User: What is the target, and where does the binder sit on it?

Advisor: It is a CoA-binding domain-containing protein from candidate-phyla bacteria, possibly just one domain of it. The site is mostly loops, with a helical stretch that supplies a leucine and two arginines.

User: The target sequence is: MSTLALIGASENPESLAFRLFTRLREGGFEVVPINPKYQTIAGAPCFASLSELKTTPEVVIFMVNPKLTLQILPQVVELKIKKVWFQPGTFDDEVLEFCKQNNLKVEHEKCLLIAPITTLETFIQGK

The starting design, a 65-residue minibinder, is: SSKELEELKEILKEEIYKEFNRIYAKAAKELYKDNPTGESEKADKILLKLIDLQEEKVEEVDKLQ

Structure prediction before any mutation:
Amino acid sequence: MSTLALIGASENPESLAFRLFTRLREGGFEVVPINPKYQTIAGAPCFASLSELKTTPEVVIFMVNPKLTLQILPQVVELKIKKVWFQPGTFDDEVLEFCKQNNLKVEHEKCLLIAPITTLETFIQGK
Amino acid sequence: SSKELEELKEILKEEIYKEFNRIYAKAAKELYKDNPTGESEKADKILLKLIDLQEEKVEEVDKLQ
């Protein structure tokens, strides 16, 4: 069973982040929301950072601006997480260069709110 | 045939996914460029409408006879 971390999760039910969190859980994924603003999101425990997680996520999904994305990526590497998914608007060339230099598997051309959910399974299982 | 129709439906849905992905990415880049936190209720509302439209189009394809 693959665990996903969602960076920038929100408890606002009218937000994109909440829509994505719900969609991923309905797709059968174990999703751990990460946002220091919240204690819970849709009844699930919400964590302040990746370092608080007991289980290493298979993929980290980013829904924050490129500056914050770049600040968090060293934690991804430190925790030996190999796969990152950038939602639209969450990355720039500096983010992508960091990922290349650290040999991370990156998806940054597809939105999980648009693409079929099986696209995420393919990303997880592929090399 | 029924098999050929189902294959056409999958081709049409794939084109819908591709086009909406392209539109979404361009819109999100523009809508969030001035919001460094990536949170904007107005931007979210616009993008959610785009997602709802995409879902509607996929559903229409699935209903084709």

How do they meet?

Advisor: Structures and outcomes here are all computed, so any verdict on binding is a prediction. The binder has two helices joined by a loop. The first lies against target Pro88, Cys111, Ile114 and Pro116, and the loop reaches target Lys37 and Asn65. The second helix covers target Leu16 and Leu113 and forms salt bridges with target Arg19.

User: Each round modifies the parent, the best design so far. What does Asp44Lys/Leu47Ile/Ile51Phe/Glu55Gln do in the second helix?

Advisor: It is predicted to be harmful, so the parent stays. In the parent, Asp44 hydrogen-bonds to the backbone of target Leu16, Leu47 rests on that leucine, Ile51 meets target Leu113, and Glu55 pairs with target Arg19. The variant cannot be placed reliably. Added bulk and lost acidic groups are both plausible causes.

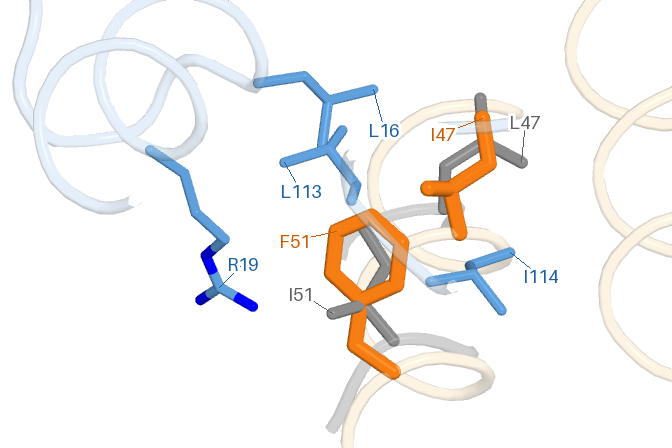
Ile51Phe and Leu47Ile near target Leu16, Arg19, Leu113 and Ile114, with old side chains gray, new ones orange and target residues blue. Dashes in these pictures mark polar contacts in a single prediction; the description keeps to bonds found in a majority of the models.

User: What about Ile51Val alone?

Advisor: Computed binding goes up, and this becomes the parent. Valine keeps the contact with target Leu113 while being one carbon smaller, which may let the helix settle more comfortably.

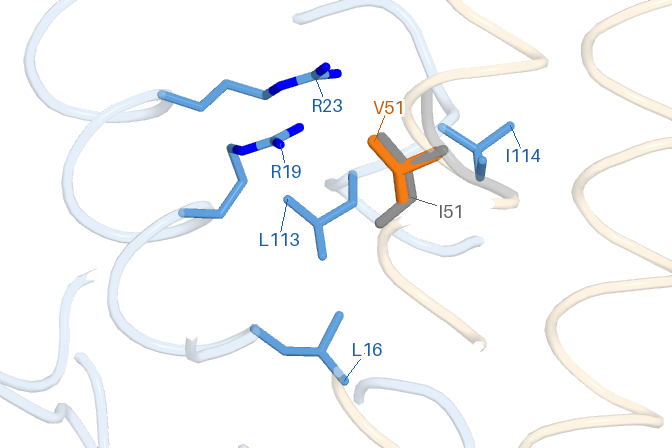
Ile51Val among target Leu16, Arg19, Arg23, Leu113 and Ile114.

User: And Val51Phe at the same position?

Advisor: That is a large predicted loss, so valine stays. Val51 nestles against target Leu113, whereas phenylalanine leaves no dependable model of the complex. With valine ahead of isoleucine too, I infer that space here is tight.

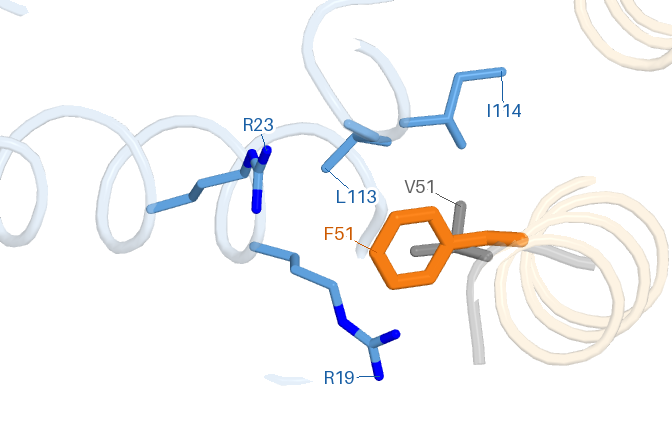
Val51Phe beside target Arg19, Arg23, Leu113 and Ile114.

User: How does Tyr32Met/Gly38Phe fare, in the first helix and the loop?

Advisor: It scores above the parent and replaces it. Position 32 only grazes target Leu16 with either residue. Gly38 hardly reaches target Asn65, but Phe38 spreads over target Met63, Val64, Asn65, Gly89 and Thr90. Covering that patch with a ring probably drives the gain, though the substitutions are not separated. Binder Asp44 meanwhile loses its hydrogen bond to target Leu16.

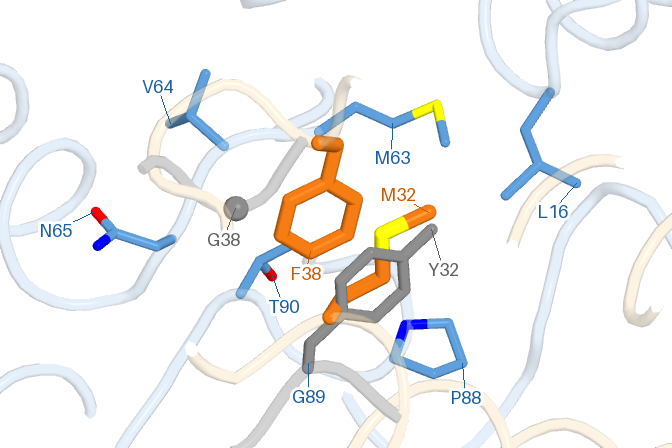
Gly38Phe and Tyr32Met with target Leu16, Met63, Val64, Asn65, Gly89 and Thr90.

User: What follows from Tyr24Phe/Met32Ser/Phe38Met/Leu47Ile?

Advisor: Predicted binding is weaker, and the parent is kept. Phe24 retains most of the tyrosine's contacts but trades target Ile114 for Leu113. Ser32 reaches target Asn65 and Gly89, and Ile47 stays on target Leu16. Met38 lets go of target Met63, while binder Asn21 loses its hydrogen bond to target Glu109. Flexible methionine may fill the patch less well than a ring, but the cost could lie elsewhere.

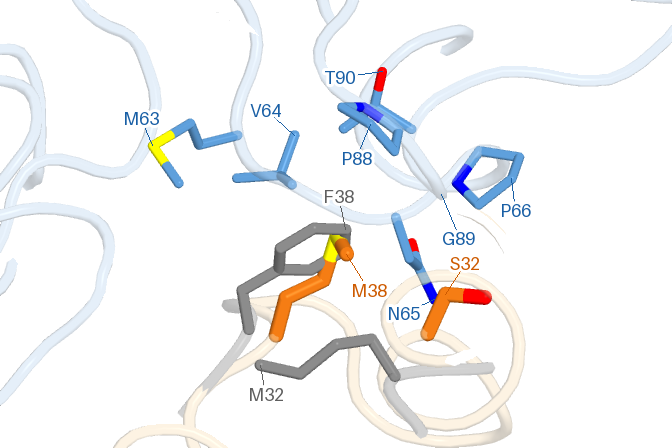
Phe38Met and Met32Ser near target Met63, Val64, Asn65, Gly89 and Thr90.

User: And Lys3Glu/Asp44Asn/Gln54Lys/Lys63Ala, across both helices?

Advisor: This set is predicted to be helpful and is carried forward. Binder positions 3 and 63 lie off the interface. Asp44 touched only target Ser15; Asn44 adds packing on target Leu16 and restores the hydrogen bond to its backbone. A neutral amide may also sit more easily near target Glu14. Lys54 keeps glutamine's packing and hydrogen bond with target Ile114, despite a like charge nearby in target Arg23. Binder Met32 takes over target Val64, Asn65 and Gly89 from Phe38. No substitution can claim sole credit.

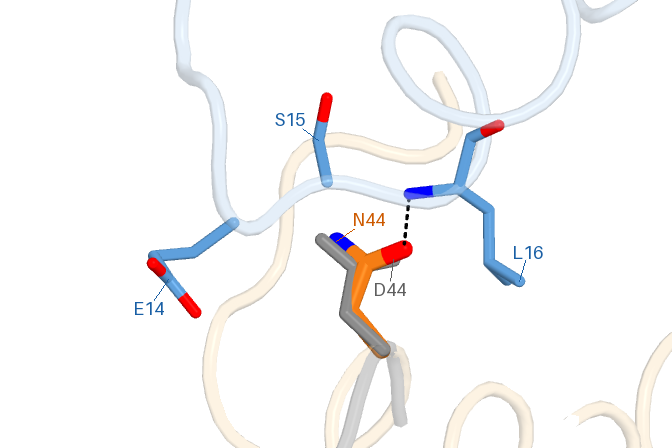
Asp44Asn next to target Glu14, Ser15 and Leu16.

User: What happens with Asn35Gly/Glu55Asp, in the loop and second helix?

Advisor: Computed binding is about the same, so the parent stands. Gly35 gives up a faint touch on target Asn65. Glu55 pairs with target Arg23 in this parent, and the shorter aspartate does not reach it. That salt bridge therefore seems dispensable.

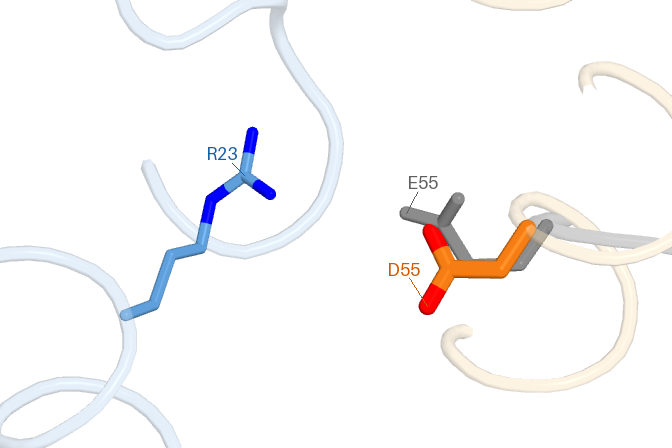
Glu55Asp with target Arg23.

User: How about Tyr24Trp/Phe38Tyr/Asp52Pro/Glu55Arg?

Advisor: It scores far below the parent and is dropped. The parent's Tyr24 fits among target Leu16, Pro88, Cys111 and Ile114, Phe38 lies on target Leu16, Met63 and Thr90, and Asp52 and Glu55 pair with target Arg19 and Arg23. The variant has no trustworthy placement. Larger side chains may crowd both aromatic sites, proline tends to break helices, and Arg55 could repel the target's arginines.

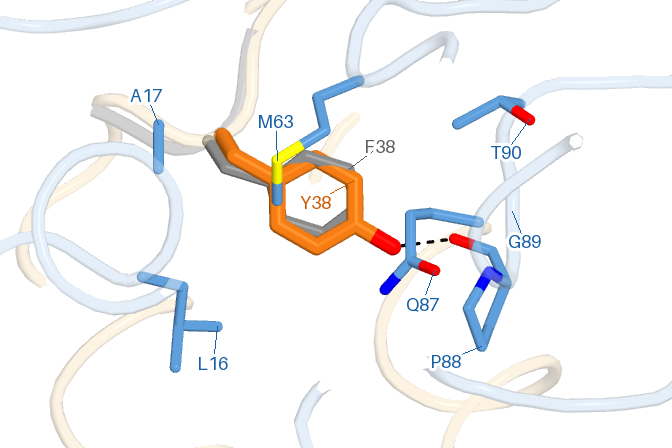
Phe38Tyr among target Leu16, Met63, Pro88, Gly89 and Thr90.

User: What does Tyr17Lys/Tyr24Gly/Ala28Tyr/Glu55Val give?

Advisor: Computed binding goes down sharply, leaving the parent in place. The substitutions remove the Tyr17 ring from target Pro116, the Tyr24 ring from its hydrophobic niche, and the acid facing target Arg23. They also put bulk where Ala28 meets target Pro88. With the new arrangement uncertain, lost aromatic packing is a likely explanation but an unproven one.

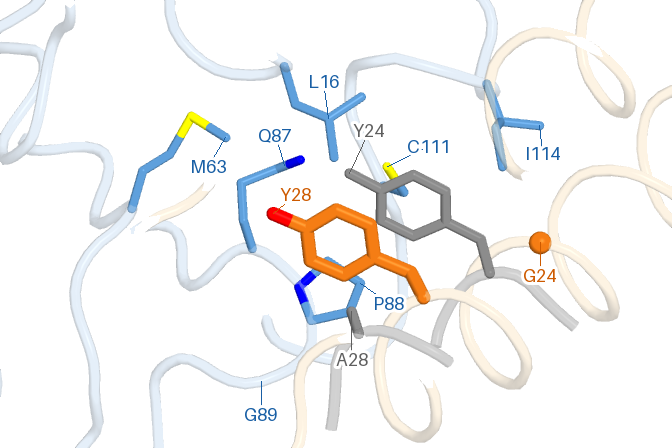
Tyr24Gly and Ala28Tyr near target Leu16, Pro88, Cys111 and Ile114.

User: And Lys29Thr/Phe38Ile/Glu39Phe/Val51Phe?

Advisor: Predicted binding is much weaker, and nothing is kept. In the parent, Lys29 brushes target Gly89, Phe38 covers target Met63, Glu39 pairs with target Lys37, and Val51 meets target Leu113. No reliable complex emerges for the variant. Val51Phe was very damaging alone, so it could suffice here, and little can be concluded about the others.

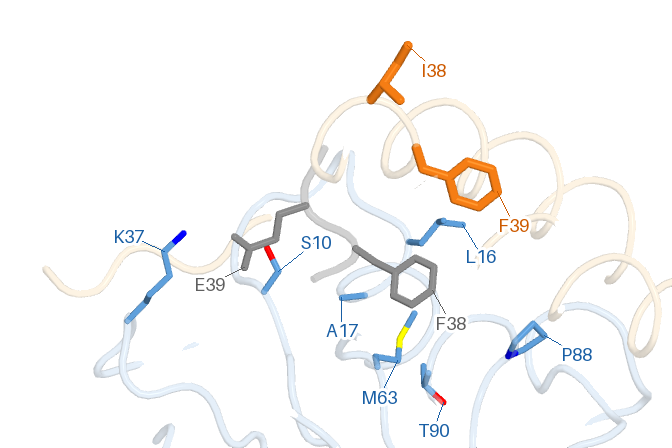
Glu39Phe and Phe38Ile, laid onto the parent's pose, near target Ser10, Leu16, Lys37 and Met63.

User: What about Lys42Glu, early in the second helix?

Advisor: It is predicted to be harmless, with no gain, so the parent remains. Neither side chain has a lasting contact with the target. Binder Asn44 and Leu48 lose their packing on target Ser15 and Arg19 respectively, at no evident cost.

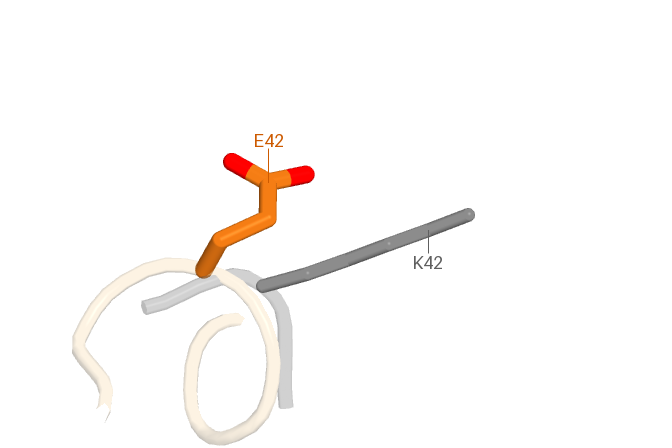
Lys42Glu, with no target residue close enough to be drawn.

User: How does Phe38Gly/Ala43Asn/Leu50Ile/Leu53Thr compare?

Advisor: It is a predicted loss and is set aside. Binder positions 43, 50 and 53 make no steady contact before or after, apart from Ile50 skimming target Ile114. Gly38 abandons target Leu16, Met63 and Thr90, and binder Met32 also slips off the neighbouring patch. The missing ring is the likeliest cause.

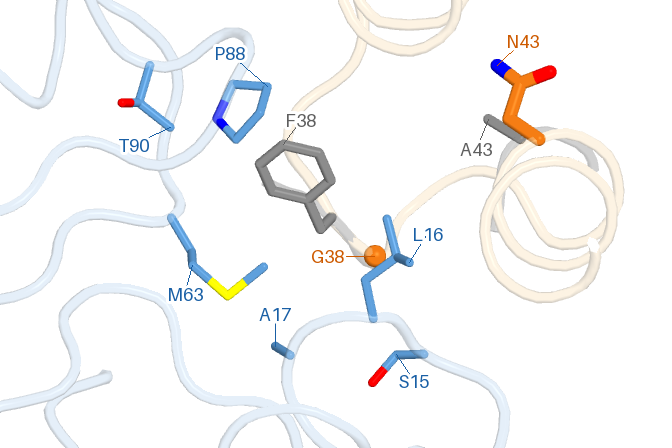
Phe38Gly and Ala43Asn near target Ser15, Leu16, Met63 and Thr90.

User: What comes of Glu3Lys/Ile11Lys/Thr37Asp/Ala43Met?

Advisor: Predicted binding is stronger, making this the new parent. Binder positions 3 and 11 stay clear of the target. Asp37 drops threonine's light touch on target Met63 and Val64, while Met43 just reaches target Leu16, which alanine did not. Binder Phe38 leaves target Leu16 and regains Val64 and Gly89. The loop may be better seated, but these contacts do not clearly explain the gain.

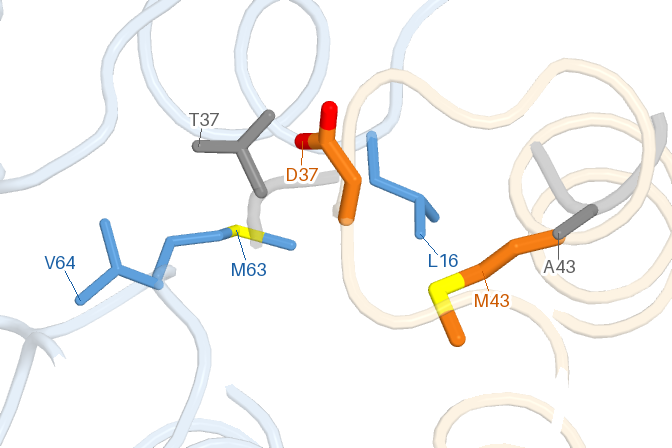
Thr37Asp and Ala43Met with target Leu16, Met63 and Val64.

User: And Lys3Glu/Lys45Arg, one in each helix?

Advisor: The variant scores level with the parent and is not adopted. Neither position engages the target with either residue. This suggests that the charge at binder position 3 contributed little to the earlier gains.

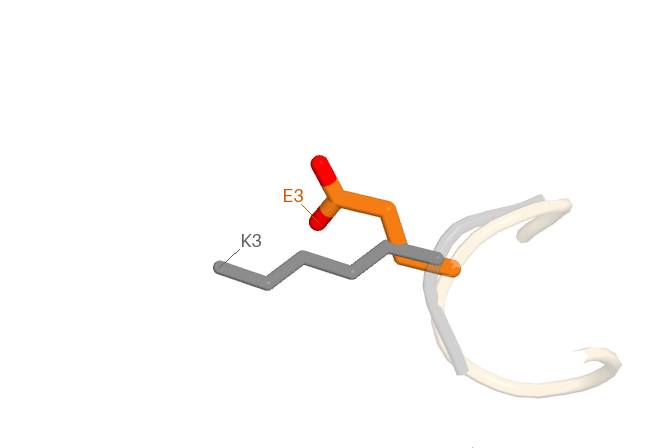
Lys3Glu, with no target residue within drawing distance.

User: What is the effect of Ala28Leu/Phe38Ile/Leu48Ile/Glu55Asp?

Advisor: Computed binding goes down, so the parent holds. Leu28 stays on target Pro88, though binder Ala25 loses it. Ile38 only skims target Met63 and Thr90, where phenylalanine packed. Ile48 keeps target Leu16 but loses Ser15 and Arg19, and Asp55 switches its salt bridge from target Arg23 to Arg19. Thinner packing at binder positions 38 and 48 seems the best explanation.

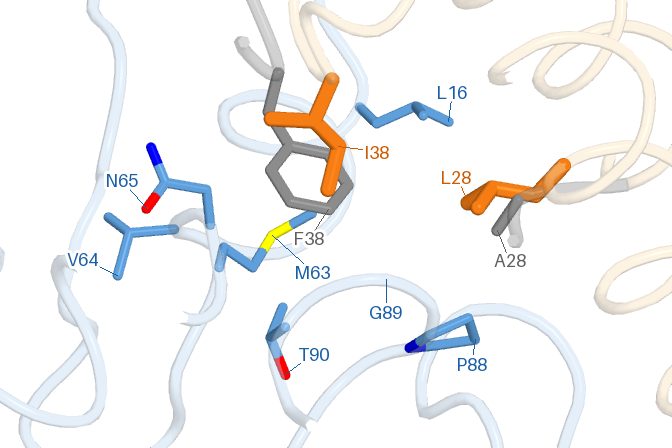
Phe38Ile and Ala28Leu near target Met63, Val64, Pro88, Gly89 and Thr90.

User: How about Tyr17Val/Phe20Ser/Tyr24Lys/Glu55Tyr?

Advisor: The set is predicted to be very harmful and is discarded. It strips away the first helix's rings, which cover target Pro116, Ile114 and the niche by Pro88, along with the acid facing target Arg23. The variant's position is unresolved, but serine and lysine are probably poor partners for such a hydrophobic surface.

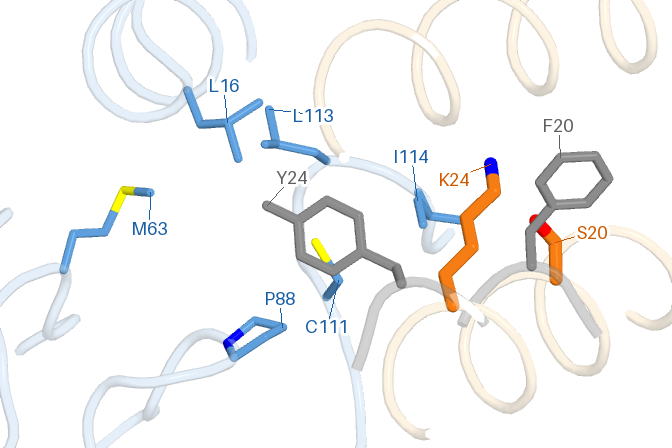
Tyr24Lys and Phe20Ser near target Leu16, Pro88, Cys111, Leu113 and Ile114.

User: And Asn21Gln/Ala25Gly/Phe38Pro/Glu55Asp?

Advisor: It scores below the parent, which stays. Gln21 keeps asparagine's hydrogen bond to the backbone of target Cys111 and adds packing, but loses the bond to target Glu109. Gly25 loosens its hold on target Pro88, Pro38 merely grazes target Met63, and Asp55 forms no salt bridge. Since Glu55Asp was tolerated earlier, the other substitutions are likelier causes, particularly the loss of the ring.

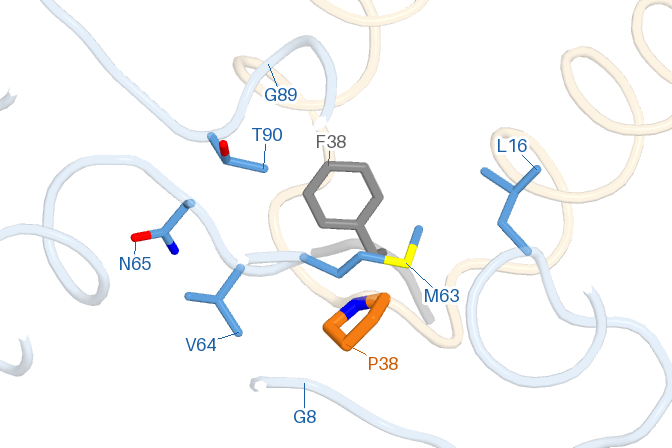
Phe38Pro near target Gly8, Leu16, Met63, Val64, Gly89 and Thr90.

User: Which design comes out best overall?

Advisor: The parent from the Glu3Lys/Ile11Lys/Thr37Asp/Ala43Met round scores far above the start, with a confidently predicted interface. Its net changes are Ile11Lys/Tyr32Met/Thr37Asp/Gly38Phe/Ala43Met/Asp44Asn/Ile51Val/Gln54Lys/Lys63Ala.

Its sequence is: SSKELEELKEKLKEEIYKEFNRIYAKAAKELMKDNPDFESEKMNKILLKLVDLKEEKVEEVDALQ

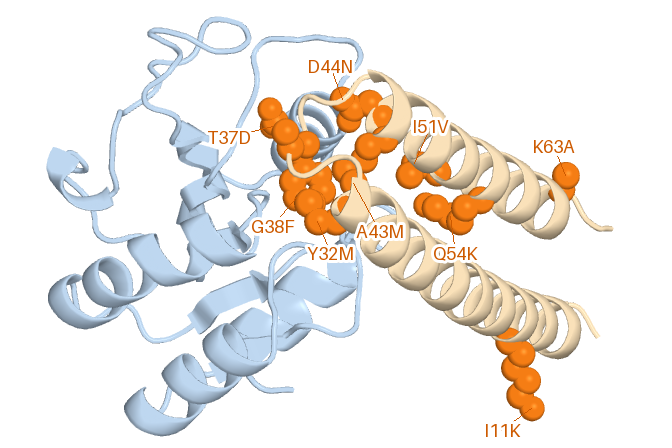
The whole final complex, with the target pale blue, the binder pale orange and side chains that differ from the start as orange spheres.

User: So what does this target want from a binder?

Advisor: The predictions favor a hydrophobic face with closely matched side chains. The clearest case is binder position 51, where a small valine suits target Leu113. They also favor phenylalanine at binder position 38, over target Met63, Val64, Gly89 and Thr90; every set replacing it scores lower, although none changes it alone.

On the first helix, the best design keeps aromatic Tyr17, Phe20 and Tyr24 against target Pro116, Ile114 and Pro88, with small alanines at 25 and 28. On the second, Leu47 and Leu48 cover target Leu16. Binder Asn21, Asn44 and Lys54 hydrogen-bond to the target's backbone, and acidic Asp52 pairs with target Arg19. The evidence for these comes from modelled contacts and grouped substitutions, so it is less firm.

Binder positions 3, 42 and 45 appear tolerant, and the Glu55 salt bridge seems optional. The predictions argue against bulk at 51 and, less directly, against removing the aromatic rings or putting proline in the second helix.